The target was the sulfhydryl light chain of oysters (Ostreidae), or possibly one domain of it. Its site spanned several helices and loops, combining methionine-rich surfaces, acidic patches and the C-terminus of the sequence shown.

Target sequence: MCEITDSQREDIKSAFNLFDKDNSGFIDAAELKTVLQTLKQNPTDKDVEDMIAELDKNGNKKIEYDEFEKFMADKFKSPDEAEEEMRNAFKIFDKDGSGKIDAKELRHAMKSLGETMTDGEVDEMIKAADQDSDGKVDYSEFVKIMMK

Starting antibody Fv: VH: EVQLQQSGPELVQPGASVKISCKTSGYTFKYGYMHWVKQSHGKSLEWIGGIRLRNLLTSYKQSFKDKATLTVDKSSSTAYMELNSLTSEDSAVYYCATGNLDYWGQGTLVTVSA VL: DILLTQSPAILSVSPGERVSFSCRASQSINDRLHWFQQRINGSPRLLIEYASKLVSGIPSRFSGSGSGTDFTLTINSVESEDIADYYCQQGRSNPLTFGSGTKLEIK

Modelled complex:
């Protein structure tokens, strides 16, 4: 669930609205770095490029407020909240309640959480998790490795 | 295996700024959090803020919002905290910590001389 | 902000005794309470996460219990190396907050 307070939402919206001159609900992607700096963020140009790729899903060089708010909401999650959210996404695939899912299900759950890791990065993390001999992954251990 | 090595102690004058480094080694510097925590002499621990390494978004305790700036350099696996406009109230040990506060640096003593 | 109240401020015990540390939250934090040890001149060390889960590498004489607002850290049989300050920390919401600590002394 989206967990931001009304005060947090007001801060995000105020920063966005400084650059949404026609109140259209959009800003130019070129404005993203400045909006983030208004919100006390210090991204590099490379980081901004990656953020634009996530936020400008249709490639039209515009950032929609609702997508921006969803992206920024992540900054207000505590580590425990983020860990629980991820565990719950994996639990959907744990039909037998064993605490384990296969690697395909794990990759699918991560994609649904908006994670953009490469297959190689996921493979490294699966190796670090306590994978059993039948190819299943203990997703609670996997989550802990991701949150380190 | 995971190790956090902070920069050495700082003795500074009021009004100055200081930038503390926190170099990590061991596990990946990509998906967790880096936190900064203040501990004044004889006092409890106070969370300053954190940066989520996946998206580099930062969050600060309100009282530190205008005092501290958190950044990271992914290529060197190093996190930084800059403290500005130092006063004697900023004299403390400052820690970096990863994840759910499971790995901690050794601490950096900042002393602001009168 | 979620306030954590630790009591007592100081515990003074003999080696081998059982001790308990109390932490009370100003509102329910479910199981999102973590316990730390800090020895003199040392960094905090995570002992217990999520109220009761013992962290890998921590001696089994440490245990935690509670949920909601009232939490307890227990050392079953105190050893001299346990001389330290002990802090609770809530992870329910930002800002993360710590209790004021309880100092453990060995007679």

Residues were numbered sequentially along each chain, and "heavy-chain" and "light-chain" always denote the antibody. All structures and binding outcomes described here were computed, not measured.

In terms of binding the target, the first candidate, heavy-chain L57E + light-chain R92V + L96G, was predicted to be far inferior to the starting baseline. Heavy-chain Leu57 had rested against target Gln41, Phe71, Met72 and Lys75, while light-chain Arg92 paired with target Glu81 and light-chain Leu96 covered target Pro79. No reliable pose emerged, so the cost of placing a carboxylate on a largely nonpolar patch could only be surmised.

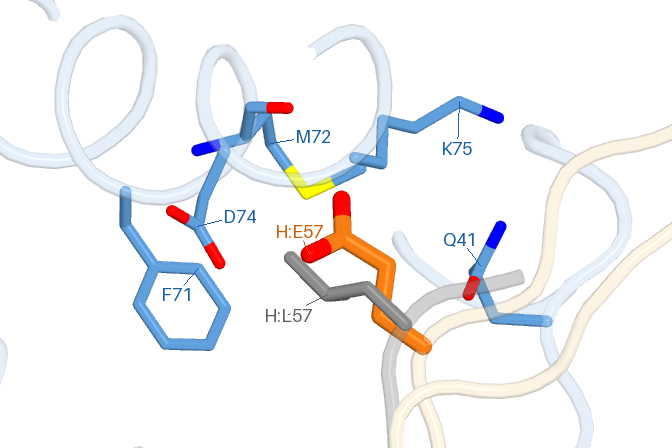
Heavy-chain L57E overlaid on the earlier pose, with the old side chain gray, the new one orange and target residues, including Phe71 and Met72, blue. Only one of the repeated predictions is pictured each time, with dashes for its possible hydrogen bonds; the text counts only contacts that most of the models share.

Binding with heavy-chain N100L + light-chain G91R was predicted to improve. Heavy-chain residue 100, in CDR-H3, exchanged a hydrogen bond to target Glu83 for packing against target Lys144 and Met147. Light-chain Arg91, in CDR-L3, added a salt bridge, packing and a backbone hydrogen bond with target Asp80. Either mutation could have supplied the gain, and both entered the baseline.

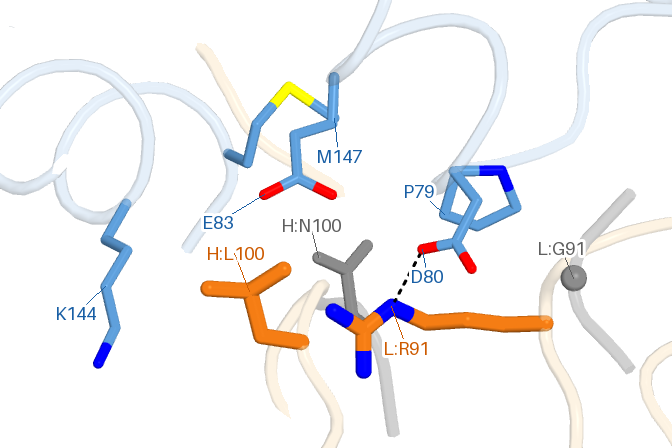
Light-chain G91R and heavy-chain N100L with target Asp80, Glu83, Lys144 and Met147.

With heavy-chain K30L + L57Y + light-chain R92I, recognition of the target was expected to deteriorate sharply. The salt bridges from heavy-chain Lys30 to target Glu121 and light-chain Arg92 to target Glu81 disappeared. Heavy-chain Tyr57 reached further, to target Leu36 and Met51, but nearby heavy-chain Asn55 lost its hydrogen bond to target Asp74. Extra packing apparently did not repay the polar losses.

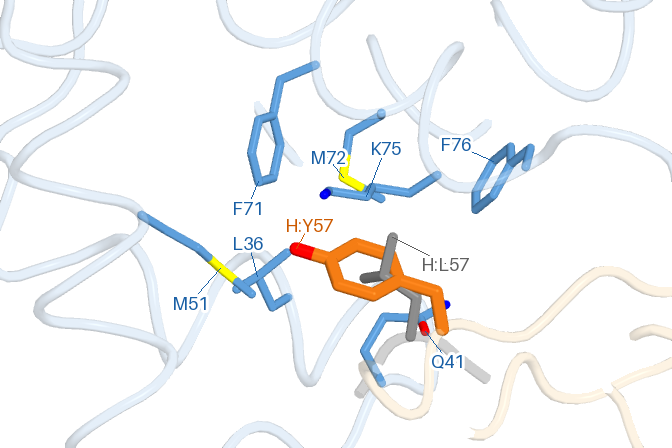
Heavy-chain L57Y with target Leu36, Met51, Phe71 and Met72.

Heavy-chain Y27R + light-chain R91S made the modelled binder far inferior to the baseline. Heavy-chain Tyr27 had lain against target Lys148, and light-chain Arg91 had engaged target Ser78 and Asp80. The candidate could not be placed with confidence, leaving its contacts unknown.

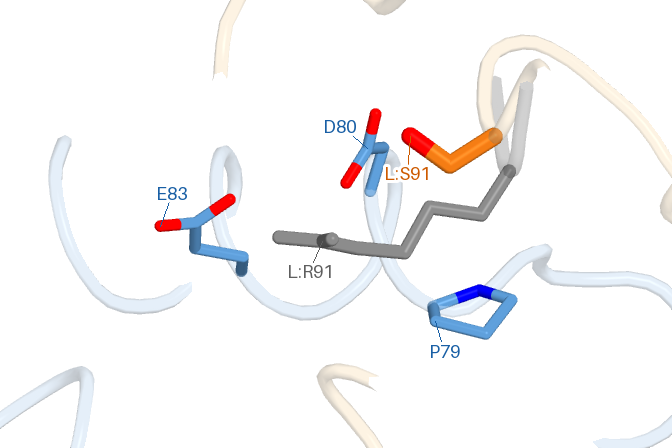
Light-chain R91S overlaid on the earlier pose, with target Pro79, Asp80 and Glu83.

Predicted binding with heavy-chain G99W + light-chain Y50H held, and the baseline was kept. Where glycine had only grazed the surface, heavy-chain Trp99 contacted target Pro79, Ala82, Met86, Met146 and Met147. Light-chain His50 preserved the hydrogen bond to target Glu83. Losses elsewhere, at target Met125, Met147 and Lys148, may have offset the new packing.

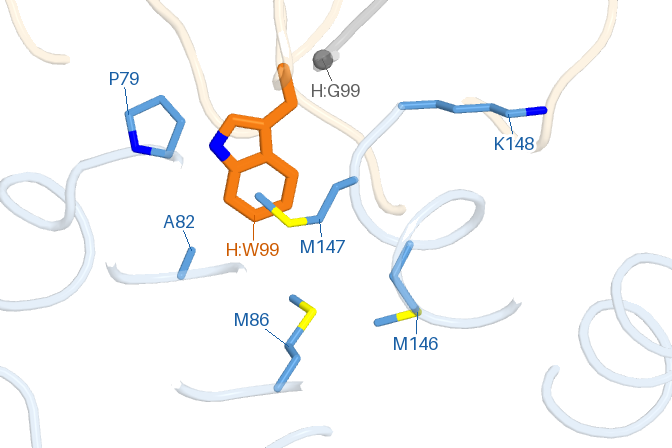
Heavy-chain G99W with target Pro79, Ala82, Met86, Met146 and Met147.

When heavy-chain G32R + Y33I + R54S were introduced, computed recognition deteriorated greatly. Heavy-chain residue 32 traded its backbone hydrogen bond with target Met146 for contact with target Lys148. Heavy-chain Ile33 kept none of the tyrosine's contacts with target Pro79, Met147 and Lys148, and heavy-chain Ser54 gave up salt bridges to target Asp74 and Glu115. Any of these losses could have contributed.

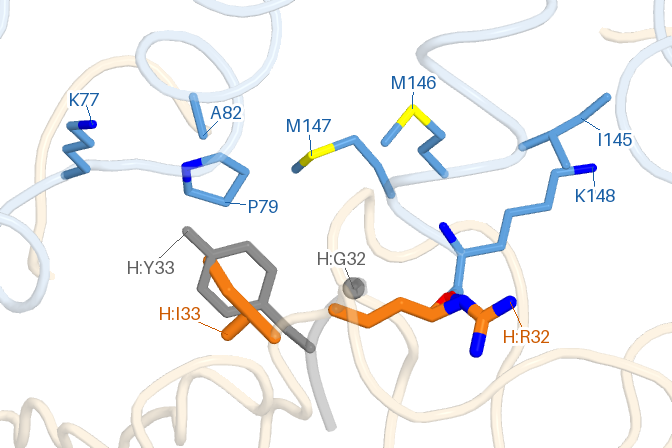
Heavy-chain G32R and Y33I with target Pro79, Met146, Met147 and Lys148.

For target binding, heavy-chain T98S was predicted to leave the antibody on par with the baseline. Serine lay against target Lys148 as threonine had, suggesting that the methyl group was dispensable. The mutation was not retained.

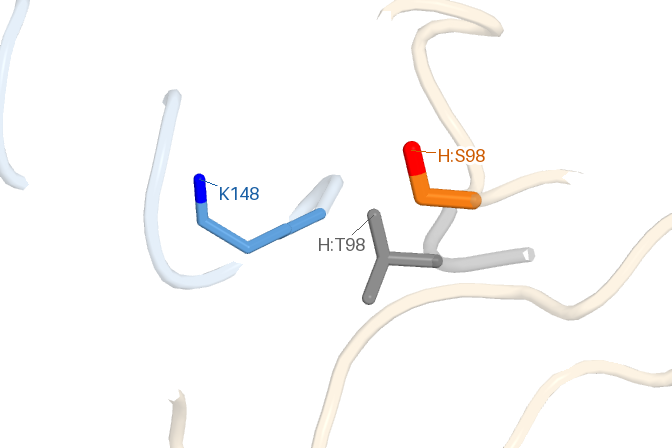
Heavy-chain T98S beside target Lys148.

Binding with heavy-chain L56V improved in the prediction, and this candidate became the baseline. The CDR-H2 side chain became shorter and β-branched but touched target Asp47 both before and after, so the contacts did not explain the gain.

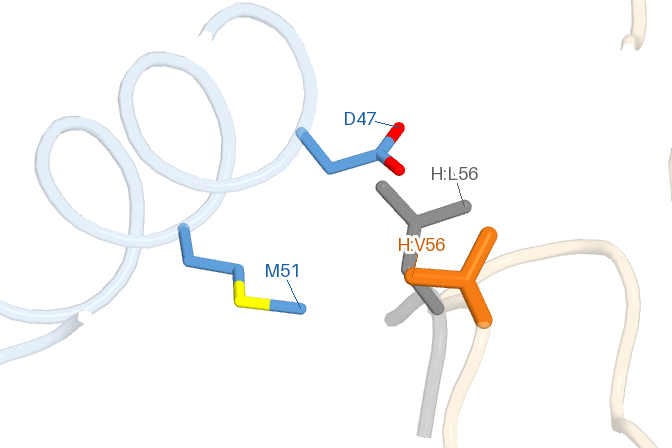
Heavy-chain L56V with target Asp47 and Met51.

With light-chain R32H + S93Q, recognition was expected to continue essentially unaltered. Light-chain His32, in CDR-L1, replaced a salt bridge to target Glu84 with a hydrogen bond to target Asp80, plausibly an even trade. Light-chain residue 93 still only brushed target Ser78. Neither mutation was kept.

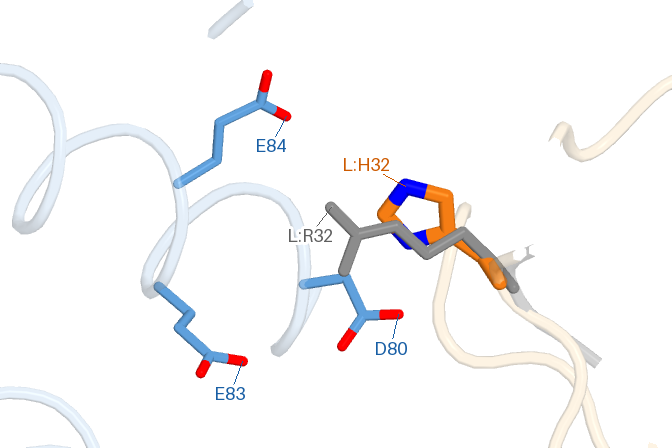
Light-chain R32H with target Asp80, Glu83 and Glu84.

Heavy-chain Y31R + T58L + light-chain S93T gave a binder predicted to be inferior to the baseline. Heavy-chain Arg31 formed salt bridges with target Glu115 and Glu121 but lost the ring's packing against target Met125 and Met146. Heavy-chain Leu58 shed hydrogen bonds, including those to target Lys40 and Lys75, while light-chain Thr93 stayed peripheral. The methionines may have suited an aromatic ring better than a charge, although that mutation was not isolated.

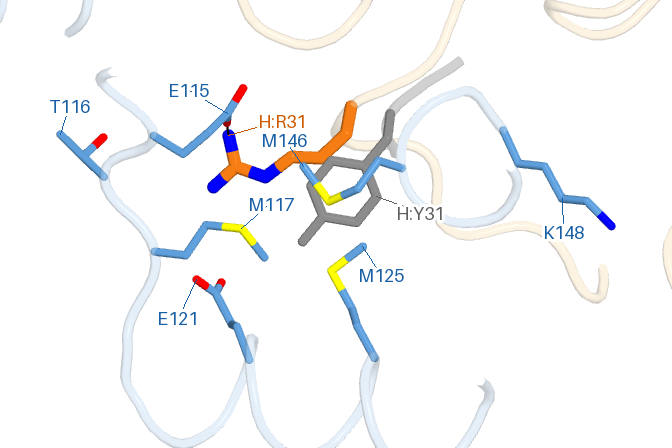
Heavy-chain Y31R with target Glu115, Met117, Glu121, Met125 and Met146.

Modelled binding with heavy-chain Y31F + L53A + T58A improved, and all three mutations were carried forward. Heavy-chain Phe31 kept a ring against target Met117 and Met125, touching target Glu121 in place of Met146. Heavy-chain residue 53 had no stable contact in either form. Heavy-chain Ala58 retained only its backbone hydrogen bond to target Gln41, so the threonine's other bonds appeared dispensable. Heavy-chain Val56 also reached target Met51, but no single mutation could be credited.

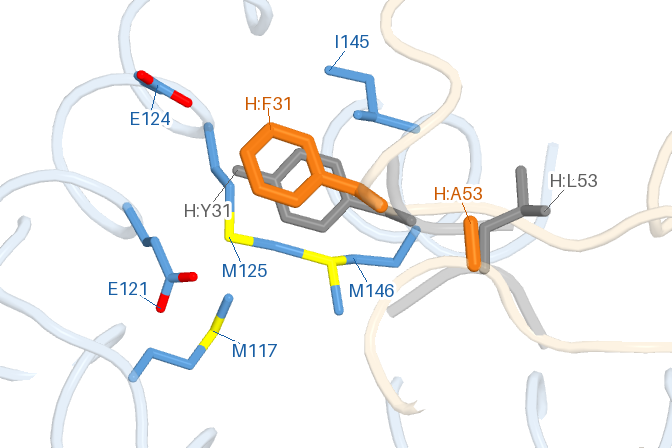
Heavy-chain Y31F and L53A with target Met117, Glu121 and Met125.

Once heavy-chain L57F + light-chain S93G + N94V were made, predicted recognition deteriorated. Heavy-chain Phe57 reached target Leu36 and Met51, as tyrosine had, but heavy-chain Arg52 and Asn55 lost their polar bonds to target Asp74. Light-chain Val94 could not maintain the hydrogen bond to the target Phe76 backbone, and light-chain Gly93 made no lasting contact. The larger ring may have unsettled CDR-H2.

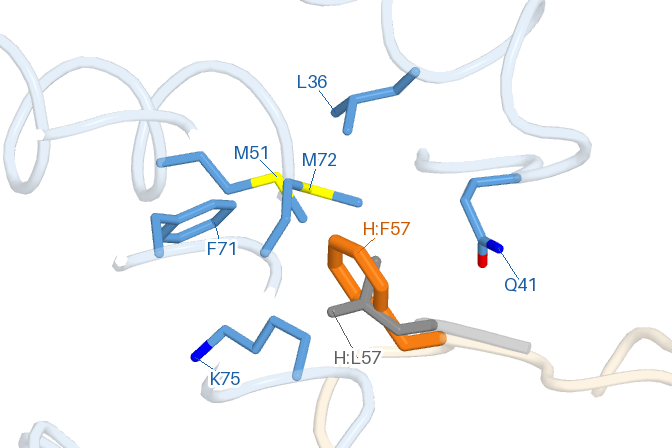
Heavy-chain L57F with target Leu36, Met51, Phe71 and Met72.

In terms of binding, light-chain L96K was predicted to make the antibody inferior to the baseline. Lysine still touched target Pro79, but put a charge beside a nonpolar ring. Heavy-chain Arg52 and Arg54 lost their salt bridges to target Glu115, and light-chain Glu49 approached the like-charged target Glu83, suggesting a wider shift of the interface.

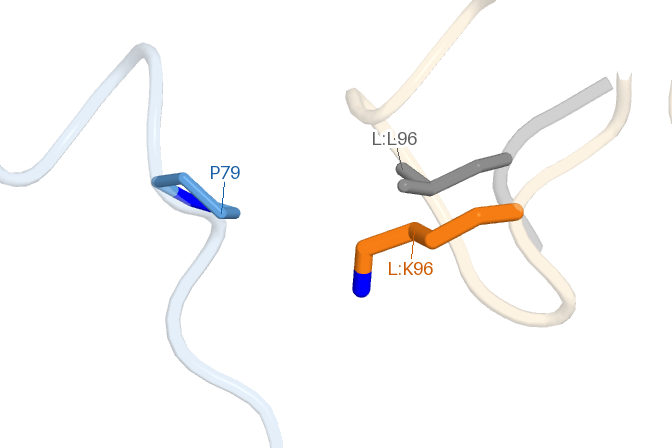
Light-chain L96K beside target Pro79.

Binding with heavy-chain K30A + light-chain N94Y was computed to hold, leaving the baseline unchanged. Heavy-chain Ala30 forfeited a salt bridge, by then made with target Glu124. Light-chain Tyr94 spread along target Phe76 to Pro79 and bonded to the backbone of target Lys77 instead of Phe76. Gain and loss may have cancelled.

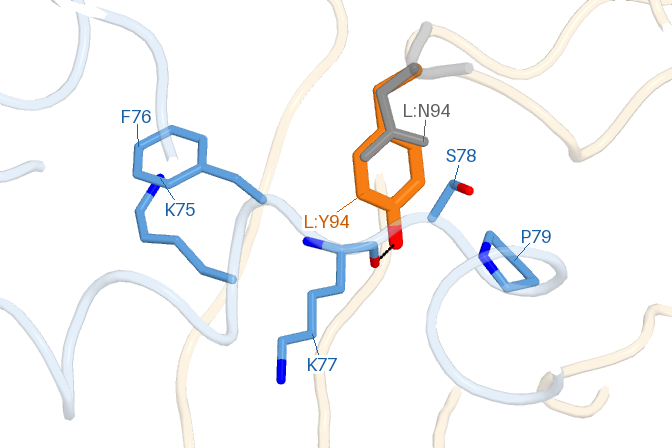
Light-chain N94Y with target Phe76, Lys77, Ser78 and Pro79.

With heavy-chain L57Y + light-chain R32V, recognition was expected to deteriorate severely. Heavy-chain Tyr57 contacted target Phe76 rather than Phe71, and heavy-chain Arg52 and Asn55 again lost their bonds to target Asp74, with that arginine now close to the positively charged target Lys75. Light-chain Val32 lacked the salt bridge to target Glu84. The recurring disturbance suggested that a ring fitted heavy-chain position 57 poorly.

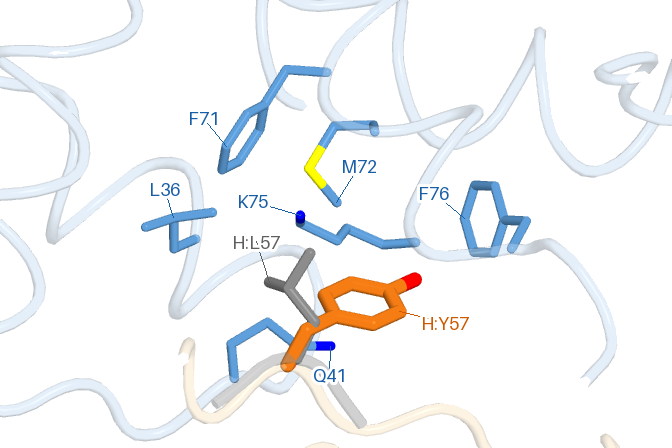
Heavy-chain L57Y with target Gln41, Phe71, Met72, Lys75 and Phe76.

Heavy-chain Y27I + Y33L + light-chain R91G made the modelled binder far inferior to the baseline. Heavy-chain Ile27 still met target Lys148, but heavy-chain Leu33 scarcely reached target Met147 and Lys148. Light-chain Gly91 kept the backbone bond to target Ser78 while losing target Pro79 and Asp80. Loosening both regions together probably accounted for the decline.

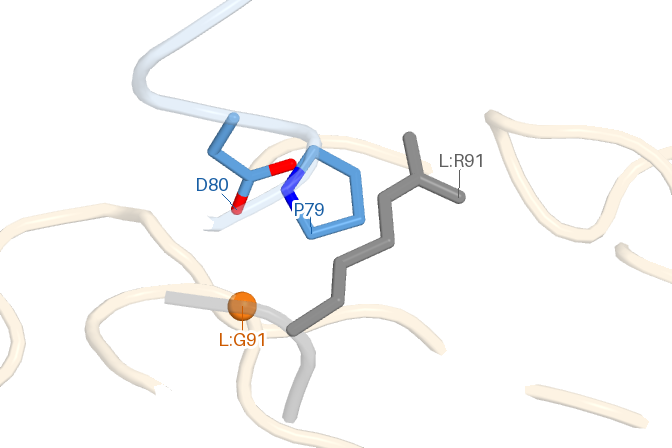
Light-chain R91G with target Pro79 and Asp80.

Predicted binding with light-chain R91Q held, and the mutation was not adopted. Glutamine lost the salt bridge to target Asp80 but kept the backbone hydrogen bond to it and the packing against target Pro79. A charge here therefore seemed unnecessary, although a new salt bridge from light-chain Arg92 to target Glu84 may have compensated.

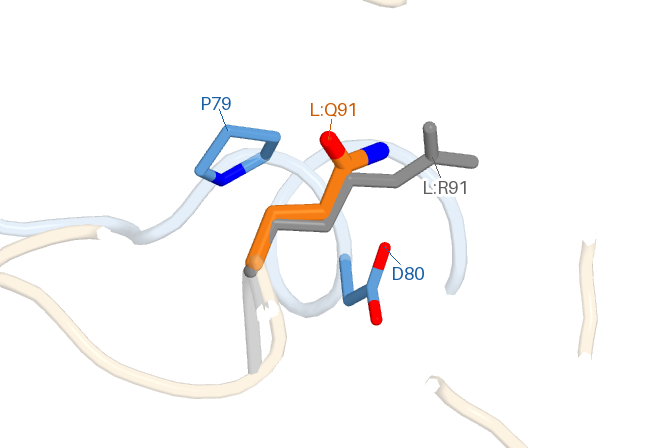
Light-chain R91Q with target Pro79 and Asp80.

The best design carried heavy-chain Y31F + L53A + L56V + T58A + N100L and light-chain G91R. It had a confidently modelled interface and was predicted to bind far better than the starting antibody.

Final sequence: VH: EVQLQQSGPELVQPGASVKISCKTSGYTFKFGYMHWVKQSHGKSLEWIGGIRARNVLASYKQSFKDKATLTVDKSSSTAYMELNSLTSEDSAVYYCATGLLDYWGQGTLVTVSA VL: DILLTQSPAILSVSPGERVSFSCRASQSINDRLHWFQQRINGSPRLLIEYASKLVSGIPSRFSGSGSGTDFTLTINSVESEDIADYYCQQRRSNPLTFGSGTKLEIK

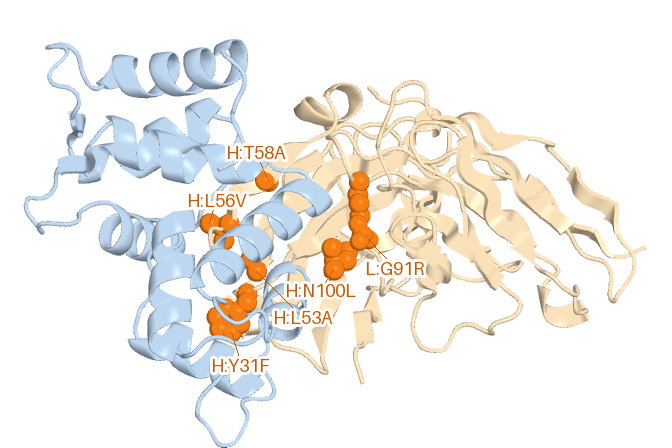
The final complex, with the target pale blue, the binder pale orange and side chains differing from the start as orange spheres.

Overall, the predictions favored nonpolar side chains of suitable size on this target's methionine-rich surfaces. Heavy-chain Phe31 covered target Met117 and Met125, heavy-chain Tyr33 and Leu100 met target Met147, and heavy-chain Leu57 fitted against target Phe71 and Met72. Single mutations supported valine over leucine at heavy-chain position 56, and leucine over lysine at light-chain position 96, beside target Pro79.

The acidic patches were best matched by cations and hydrogen-bond donors: heavy-chain Arg52, Arg54 and Asn55 around target Asp74, Glu115 and Glu121, and light-chain Arg32, His34, Tyr50 and Arg92 along target Asp80 to Glu84. Light-chain position 91 accepted arginine or glutamine, both long and polar.

The predictions disfavored candidates with an aromatic or acidic residue at heavy-chain position 57, arginine at heavy-chain position 31, an aliphatic replacement for heavy-chain Tyr33, or a small residue at light-chain position 91, although each was tested only alongside other mutations. Added bulk brought no predicted benefit when the polar bonds to target Asp74 were lost with it.